The target is a DUF7674 family protein from Enterobacterales.

Target sequence: MKNSTTNYIRVFTEKSEYIKNAVNICLEYWSPEEAPLILLFASIGKALANQFDELSDTERELLFQHVEDGMLSNDDDLATAVATGLVESIVNASNGNDELWRRIEKKLGSESQKHAIAWRNFGQ

Starting nanobody (VHH), numbered sequentially along the chain: QVQLVETGGGLVQPGGSLRLSCTASGFTLSPFYSTWYRQAPGKQRELVAVIFPASGATNYTDSVRGRFTISRDNTKNMVYLQMNSLKPEDTAVYYCNVSRVDSWGQGTQVTVSS

A model of the two together, with the target as the first chain:
């Protein structure tokens, strides 16, 4: 795994023990093989959505801006893992809970929001 | 400069086929979902097809499902729409779009007529 991708993931795991545990569970499941990057990022997105209401408003702002930074990354593999793994899994985790989705939608950055809305409406 | 250019339109008889191409420049397709829309005279622009990155998940409006196939080639930075079993009601200007781009290209005219 590239240093840039490792550093990107570390921002999440340093800010949230819940996300750190989700990442570790995914890595352990695949060990001794490398976890597929999109699935690892799906674990992060699911964890972020599941703990959404437990986060402070400041934590939400920081973590969701970090998602947006990943969407805009010049590293195509990283940006793809964020879009397809992380953002799509946030949408999937909010299925059946329209109130949660509405609150998440308001925190998504511009590129994240476009992808999430399209996935919600047409991707499932 | 970020740009999308549609090509491949033309005049075709009912039951015929066309393949539309969309060339992206100034950015890479790979992280972003891609769409085809169409606009018939006097009608609003409507979604035709969507393809998602990596997973390759697709969706279509009901009137084209089973006849049209959206695809993409990240190596060539292109999006395609294969159009089979064309009908007169498919006559429209076809536009591609990619989520990274907030503007529309010129489109490509498809005319299905005897």
């Amino acid at each position: 795994m590239k240093n840039s991708t490792t550093n990107y993931i570390r921002v999440f795991t340093e800010k949230s023990e819940y996300i750190k545990n989700a990442v570790n569970i995914c890595l352990e499941y695949w060990s001794p093989e490398e976890a597929p990057l999109i699935l690892l990022f799906a674990s992060i997105g699911k964890a972020l959505a599941n703990q959404f209401d437990e986060l402070s408003d400041t934590e939400r702002e920081l973590l969701f801006q970090h998602v947006e930074d990943g969407m805009l990354s010049n590293d195509d593999d990283l940006a793809t893992a964020v879009a397809t793994g992380l953002v799509e899994s946030i949408v999937n985790a909010s299925n059946g809970n329209d109130e949660l989705w509405r609150r998440i939608e308001k925190k998504l950055g511009s590129e994240s929001q476009k992808h999430a809305i399209a996935w919600r409406n047409f991707g499932q | 400069q970020v740009q999308l250019v549609e090509t491949g339109g033309g005049l075709v008889q009912p039951g015929g086929s066309l393949r539309l191409s969309c060339t992206a420049s100034g950015f890479t397709l790979s992280p972003f979902y891609s769409t085809w829309y169409r606009q018939a005279p006097g009608k609003q622009r409507e979604l035709v097809a969507v393809i998602f990155p990596a997973s390759g998940a697709t969706n279509y409006t009901d009137s084209v499902r089973g006849r049209f196939t959206i695809s993409r080639d990240n190596t060539k930075n292109m999006v395609y729409l294969q159009m089979n079993s064309l009908k007169p009601e498919d006559t429209a200007v076809y536009y591609c779009n990619v989520s990274r781009v907030d503007s529309w290209g010129q489109g490509t005219q498809v005319t299905v007529s005897s």

All structures and mutation effects described here come from computation, not from experiments.

## Round 1: Phe32Tyr

Phe32, in the binder's CDR1, only grazes target Met71 and Glu111. With tyrosine there, predicted binding is much weaker than for the starting design, our first reference. No reliable pose emerges, and such faint contacts don't explain the cost of one added hydroxyl.

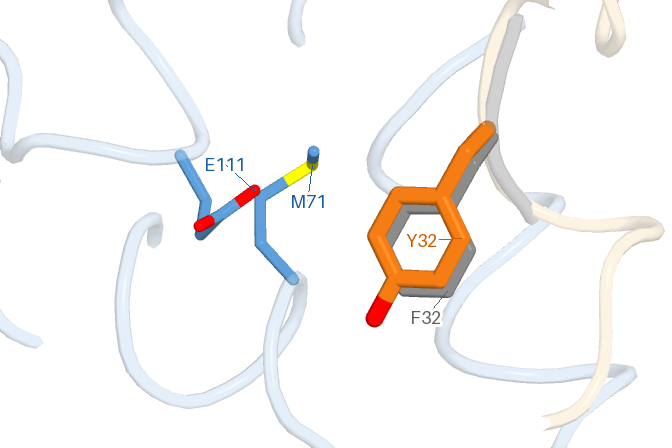
Phe32Tyr overlaid on the reference pose near target Met71 and Glu111, with the old side chain gray, the new one orange and target residues blue. Dashes in these pictures mark polar contacts in a single prediction; some don't hold up in repeat predictions, and the text doesn't count them.

## Round 2: Tyr33Phe

Binder Tyr33 rests against target His115 and Ala118. Removing its hydroxyl is predicted to weaken binding sharply. The variant cannot be placed with confidence, and the old contacts offer no clear cause.

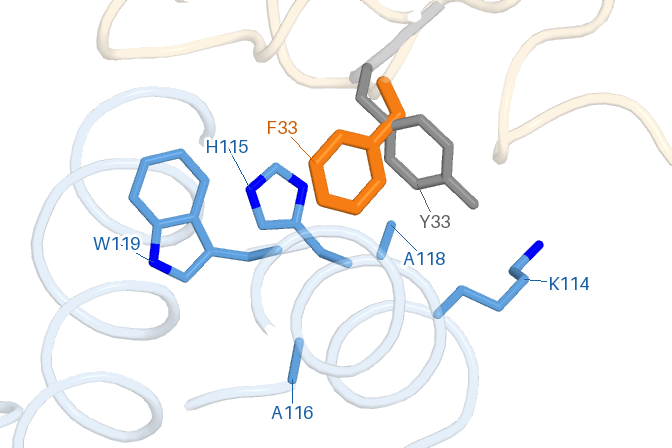
Tyr33Phe overlaid on the reference pose near target Lys114, His115, Ala118 and Trp119.

## Round 3: Phe32Tyr, Tyr33Phe, Ala54Val

Both aromatic swaps are combined with a mutation of CDR2's Ala54, which touches target Thr84. The result is a far poorer predicted binder, with no dependable pose. Either aromatic swap could account for that, so we learn little about the valine.

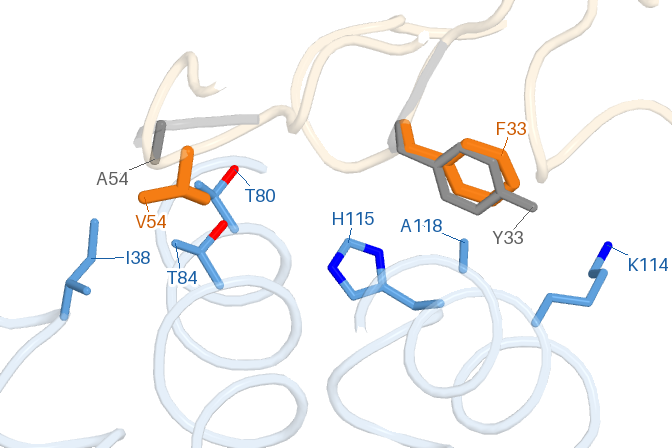
Tyr33Phe and Ala54Val overlaid on the reference pose near target Thr84, His115 and Ala118.

## Round 4: Leu29Ile, Tyr33Phe, Ala57Arg

In the binder, Leu29 has no steady partner, Tyr33 meets target His115 and Ala118, and Ala57 lies against target Trp119. Together the mutations are expected to hurt badly. The binding mode is uncertain, and the other two changes can't be judged apart from Tyr33Phe.

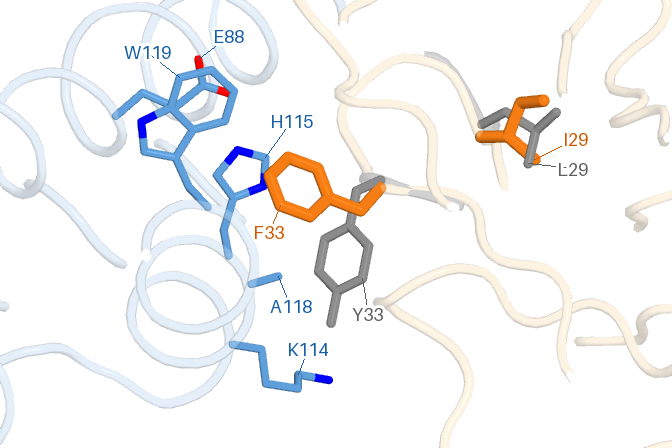
Tyr33Phe and Leu29Ile overlaid on the reference pose near target His115, Ala118 and Trp119.

## Round 5: Thr28Leu

CDR1's Thr28 hydrogen-bonds to target Asp76. Predicted affinity is much lower with leucine, and no convincing complex results. A likely reason is that leucine has no hydroxyl to offer the carboxylate.

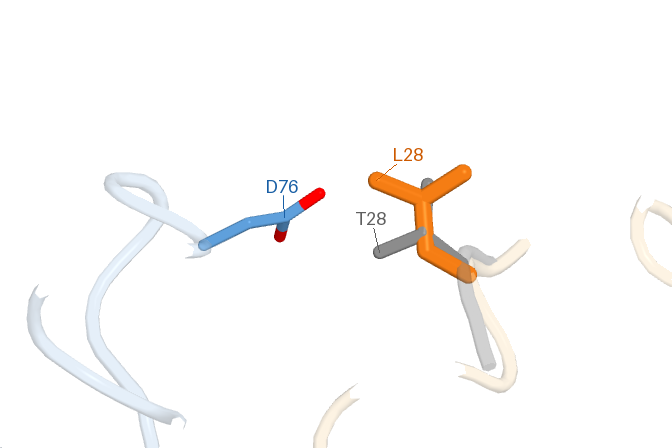
Thr28Leu overlaid on the reference pose beside target Asp76.

## Round 6: Phe52Met

CDR2's Phe52 nestles among target Ala118, Trp119, Phe122 and Gly123. Methionine is predicted to weaken binding greatly. Its placement is unresolved, but a flexible chain probably fills this patch less well than a flat ring.

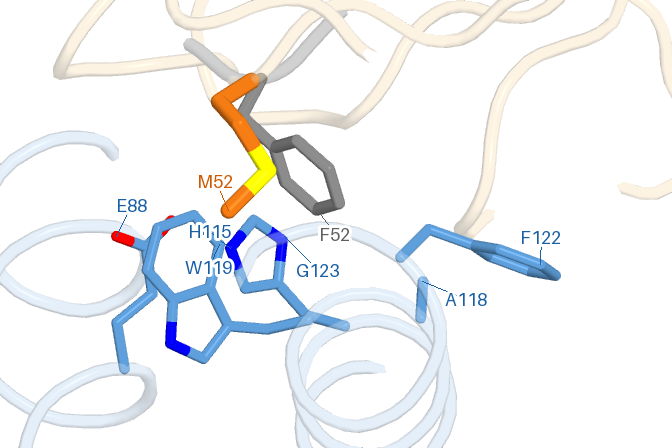
Phe52Met overlaid on the reference pose near target Ala118, Trp119, Phe122 and Gly123.

## Round 7: Thr28Ile

Isoleucine keeps the beta branch of binder Thr28, the hydrogen-bond partner of target Asp76. Predicted binding is far weaker, again without a trustworthy pose. Since neither aliphatic replacement works, the hydroxyl seems to be what matters.

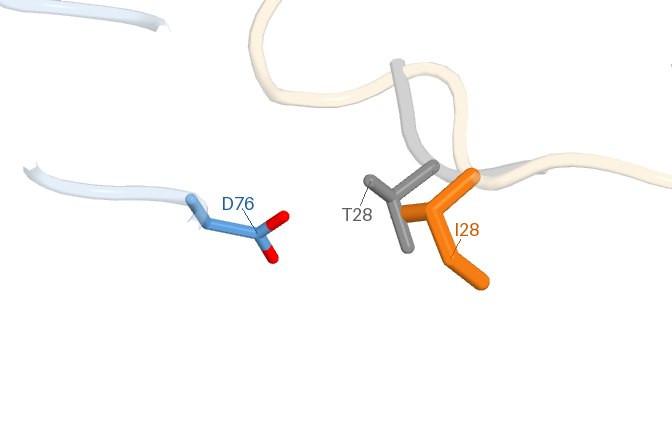
Thr28Ile beside target Asp76.

## Round 8: Pro31Ser

Pro31 in CDR1 sits against target Ala79. Serine makes a much poorer predicted binder, so the starting design remains the reference. The pose is uncertain, though proline may supply both nonpolar contact and loop rigidity that serine lacks.

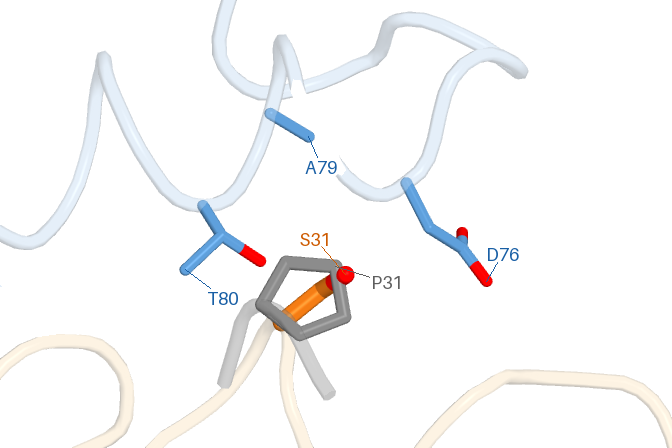
Pro31Ser overlaid on the reference pose near target Asp76, Ala79 and Thr80.

## Round 9: Tyr33Phe, Ser55Tyr, Ala57Ile

Binder Tyr33 contacts target His115 and Ala118. In CDR2, Ser55 brushes target Thr84 and Glu88, while Ala57 touches target Trp119. This combination is predicted to strengthen binding, and all three mutations enter the reference.

Phe33 keeps the old partners and adds target Lys114, Tyr55 reaches target Ile38, and Ile57 covers target Trp119 and Gly123. Binder Pro53 trades its backbone hydrogen bond to target Thr84 for packing. Tyr33Phe was harmful alone, so the larger CDR2 side chains plausibly compensate by burying more nonpolar surface, though neither is tested by itself.

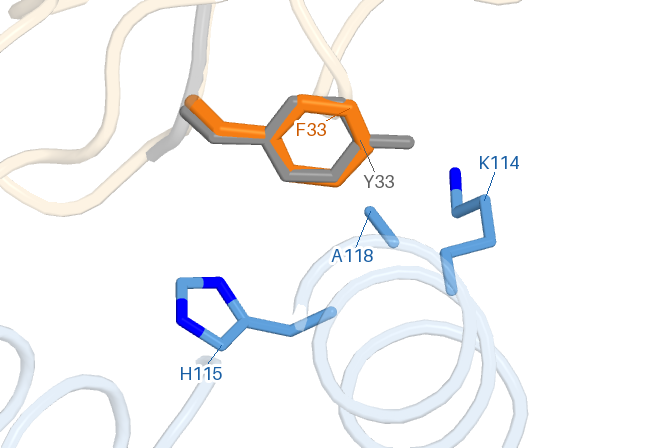
Tyr33Phe with target Lys114, His115 and Ala118.

## Round 10: Tyr55Phe

The binder's new Tyr55 leans on target Ile38. Predicted affinity is about the same with phenylalanine, and the reference keeps tyrosine. Phe55 makes the same contact, suggesting that the ring does the work and the hydroxyl adds little.

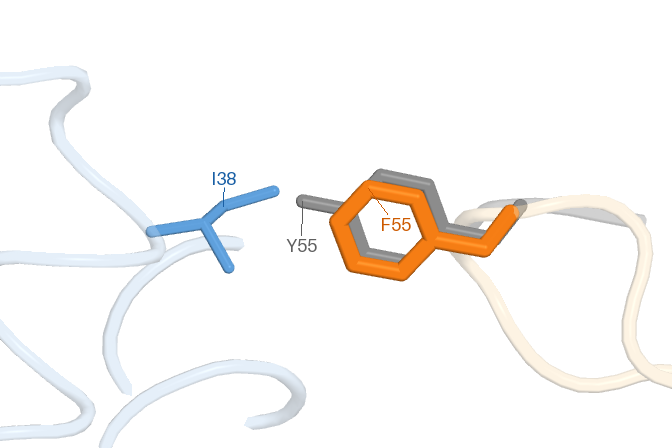
Tyr55Phe beside target Ile38.

## Round 11: Ser30Arg

In the current reference, CDR1's Ser30 only skims target Asp76 and Thr80. Arginine is expected to help and is carried forward. It forms a salt bridge with target Asp77, so the gain probably comes from a long, positive side chain reaching an acid that serine could not.

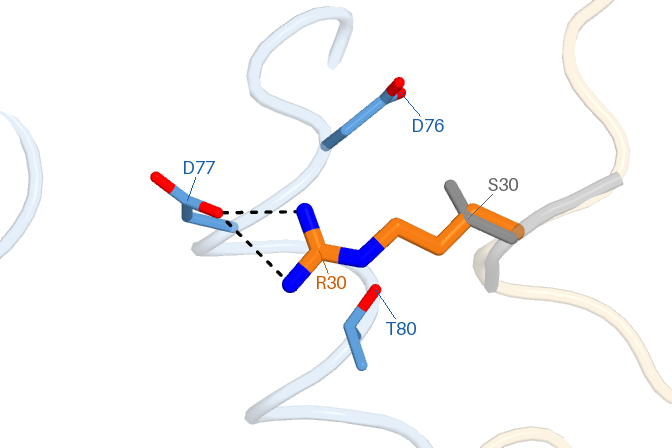
Ser30Arg with target Asp76, Asp77 and Thr80.

## Round 12: Asn59Thr

CDR2's Asn59 lies against target Phe122 and hydrogen-bonds to its backbone. Predicted binding is weaker with threonine, so asparagine stays. Thr59 retains both interactions, which leaves the drop unexplained.

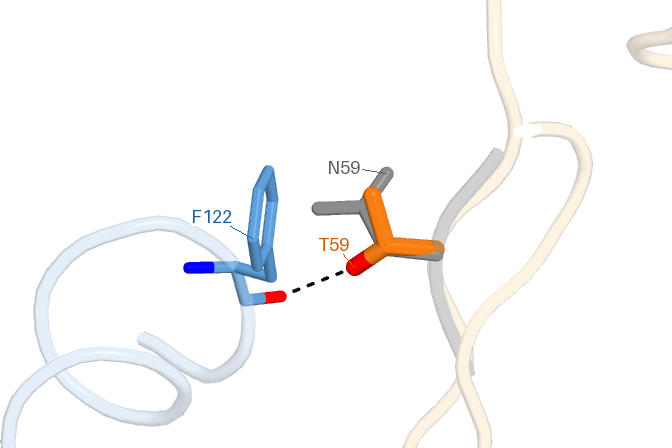
Asn59Thr beside target Phe122.

## Round 13: Phe33Val

Binder Phe33 spans target Lys114, His115 and Ala118. Valine lowers predicted affinity and is not kept. It holds on to His115 and Ala118 but loses Lys114, against which binder Ser99 now packs, and binder Ile57 loses target Gly123. Valine is probably too short to cover this stretch of helix as a ring does.

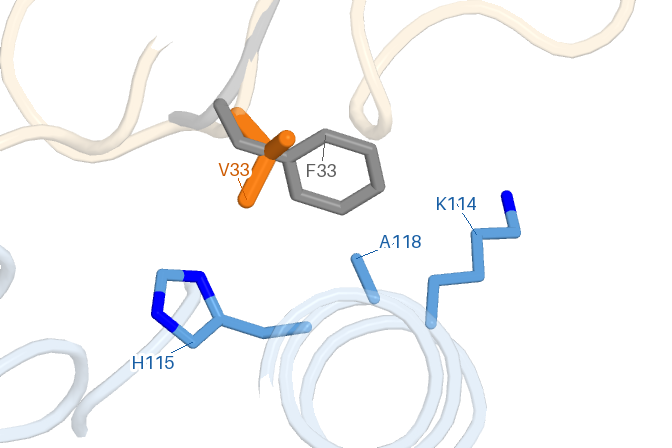
Phe33Val with target Lys114, His115 and Ala118.

## Round 14: Phe32Leu, Ile57Leu, Ser99Arg

Binder Phe32 lightly contacts target Met71 and Glu111, Ile57 rests on target Trp119 and Gly123, and CDR3's Ser99 makes a backbone hydrogen bond to target Lys114. The trio is predicted to weaken binding severely and is dropped.

There is no reliable pose to inspect. Arginine near the target's lysine could be repulsive, but either leucine might equally be responsible.

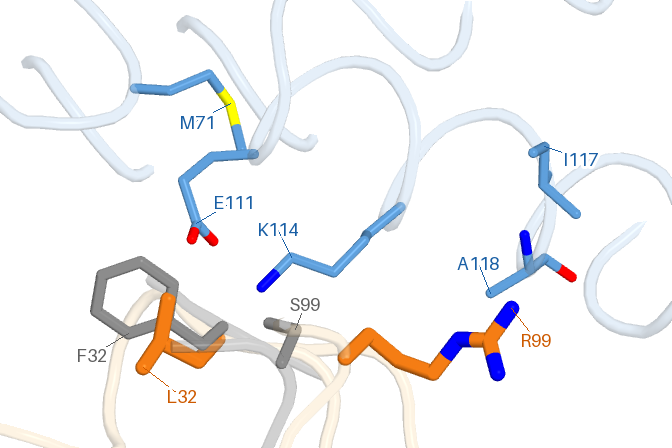
Ser99Arg and Phe32Leu overlaid on the reference pose near target Met71, Glu111 and Lys114.

## Round 15: Phe52Tyr

This adds a hydroxyl to binder Phe52, the ring set among target Ala118, Trp119, Phe122 and Gly123. Predicted affinity falls steeply, and the reference is unchanged. The variant has no well-defined placement. Taken with the methionine result, this suggests a snug site suited to an unsubstituted, nonpolar ring.

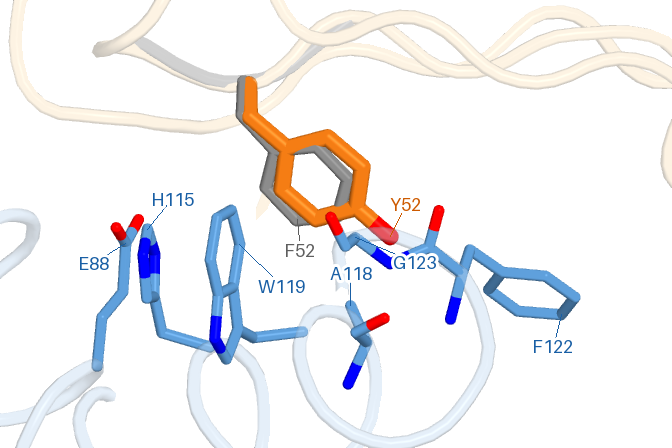
Phe52Tyr overlaid on the reference pose near target Ala118, Trp119, Phe122 and Gly123.

## Round 16: Ala54Val

Binder Ala54, which touches target Thr84, now changes alone. Predicted binding is much stronger, and valine joins the reference.

Val54 still meets Thr84, and binder Tyr55 gains contact with that target residue as binder Pro53 loses it. In CDR1, Pro31 picks up target Asp76 and Thr80. The extra methyl groups may fill a gap and let both loops settle more closely. In round 3, any such benefit was presumably masked by the accompanying mutations or needed the later ones.

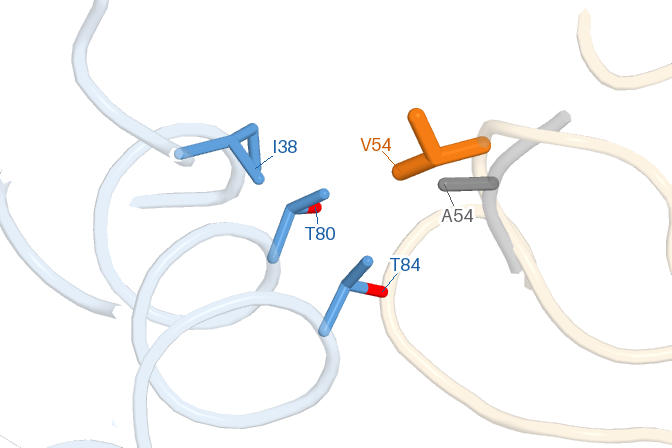
Ala54Val with target Ile38, Thr80 and Thr84.

The best design overall carries Ser30Arg, Tyr33Phe, Ala54Val, Ser55Tyr and Ala57Ile. It is a far better predicted binder than the start, with a confidently modelled interface.

Final sequence: QVQLVETGGGLVQPGGSLRLSCTASGFTLRPFFSTWYRQAPGKQRELVAVIFPVYGITNYTDSVRGRFTISRDNTKNMVYLQMNSLKPEDTAVYYCNVSRVDSWGQGTQVTVSS

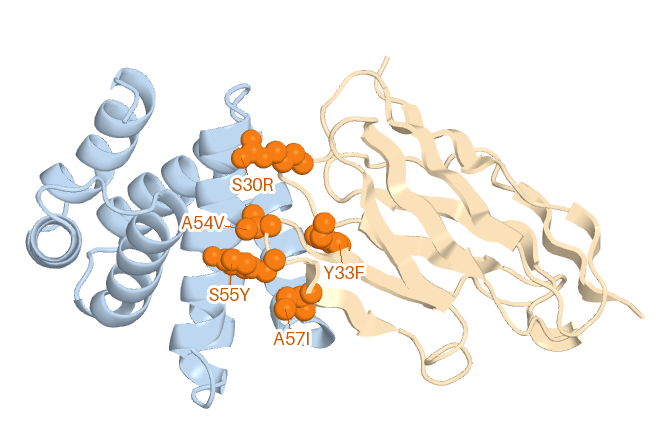
The final complex, with the target pale blue, the binder pale orange and the mutated side chains as orange spheres.

Against this helical surface, the predictions favor nonpolar packing supported by a few polar contacts. Binder Phe52 sits on the target patch around Trp119 and Phe122, joined by the binder's Leu47, Val50 and Ile57. They also favor valine over alanine at binder position 54, either tested ring at 55, and a ring at 33, where phenylalanine succeeds only in designs with the larger residues at 55 and 57.

The target's acidic Asp76 and Asp77 appear to suit a hydroxyl at binder position 28 and arginine at 30, with Pro31 alongside. Binder Asn59 is preferred to threonine, and CDR3's Ser99 and Asp102 hold target Lys114, although Asp102 is untested and sits near the like charge of target Glu111.

In the binder, the predictions argue against aliphatic residues at 28, serine at 31, valine at 33, and methionine or tyrosine at 52. They also favor keeping Phe32: it makes little contact, yet every variant that changes it is a much poorer predicted binder.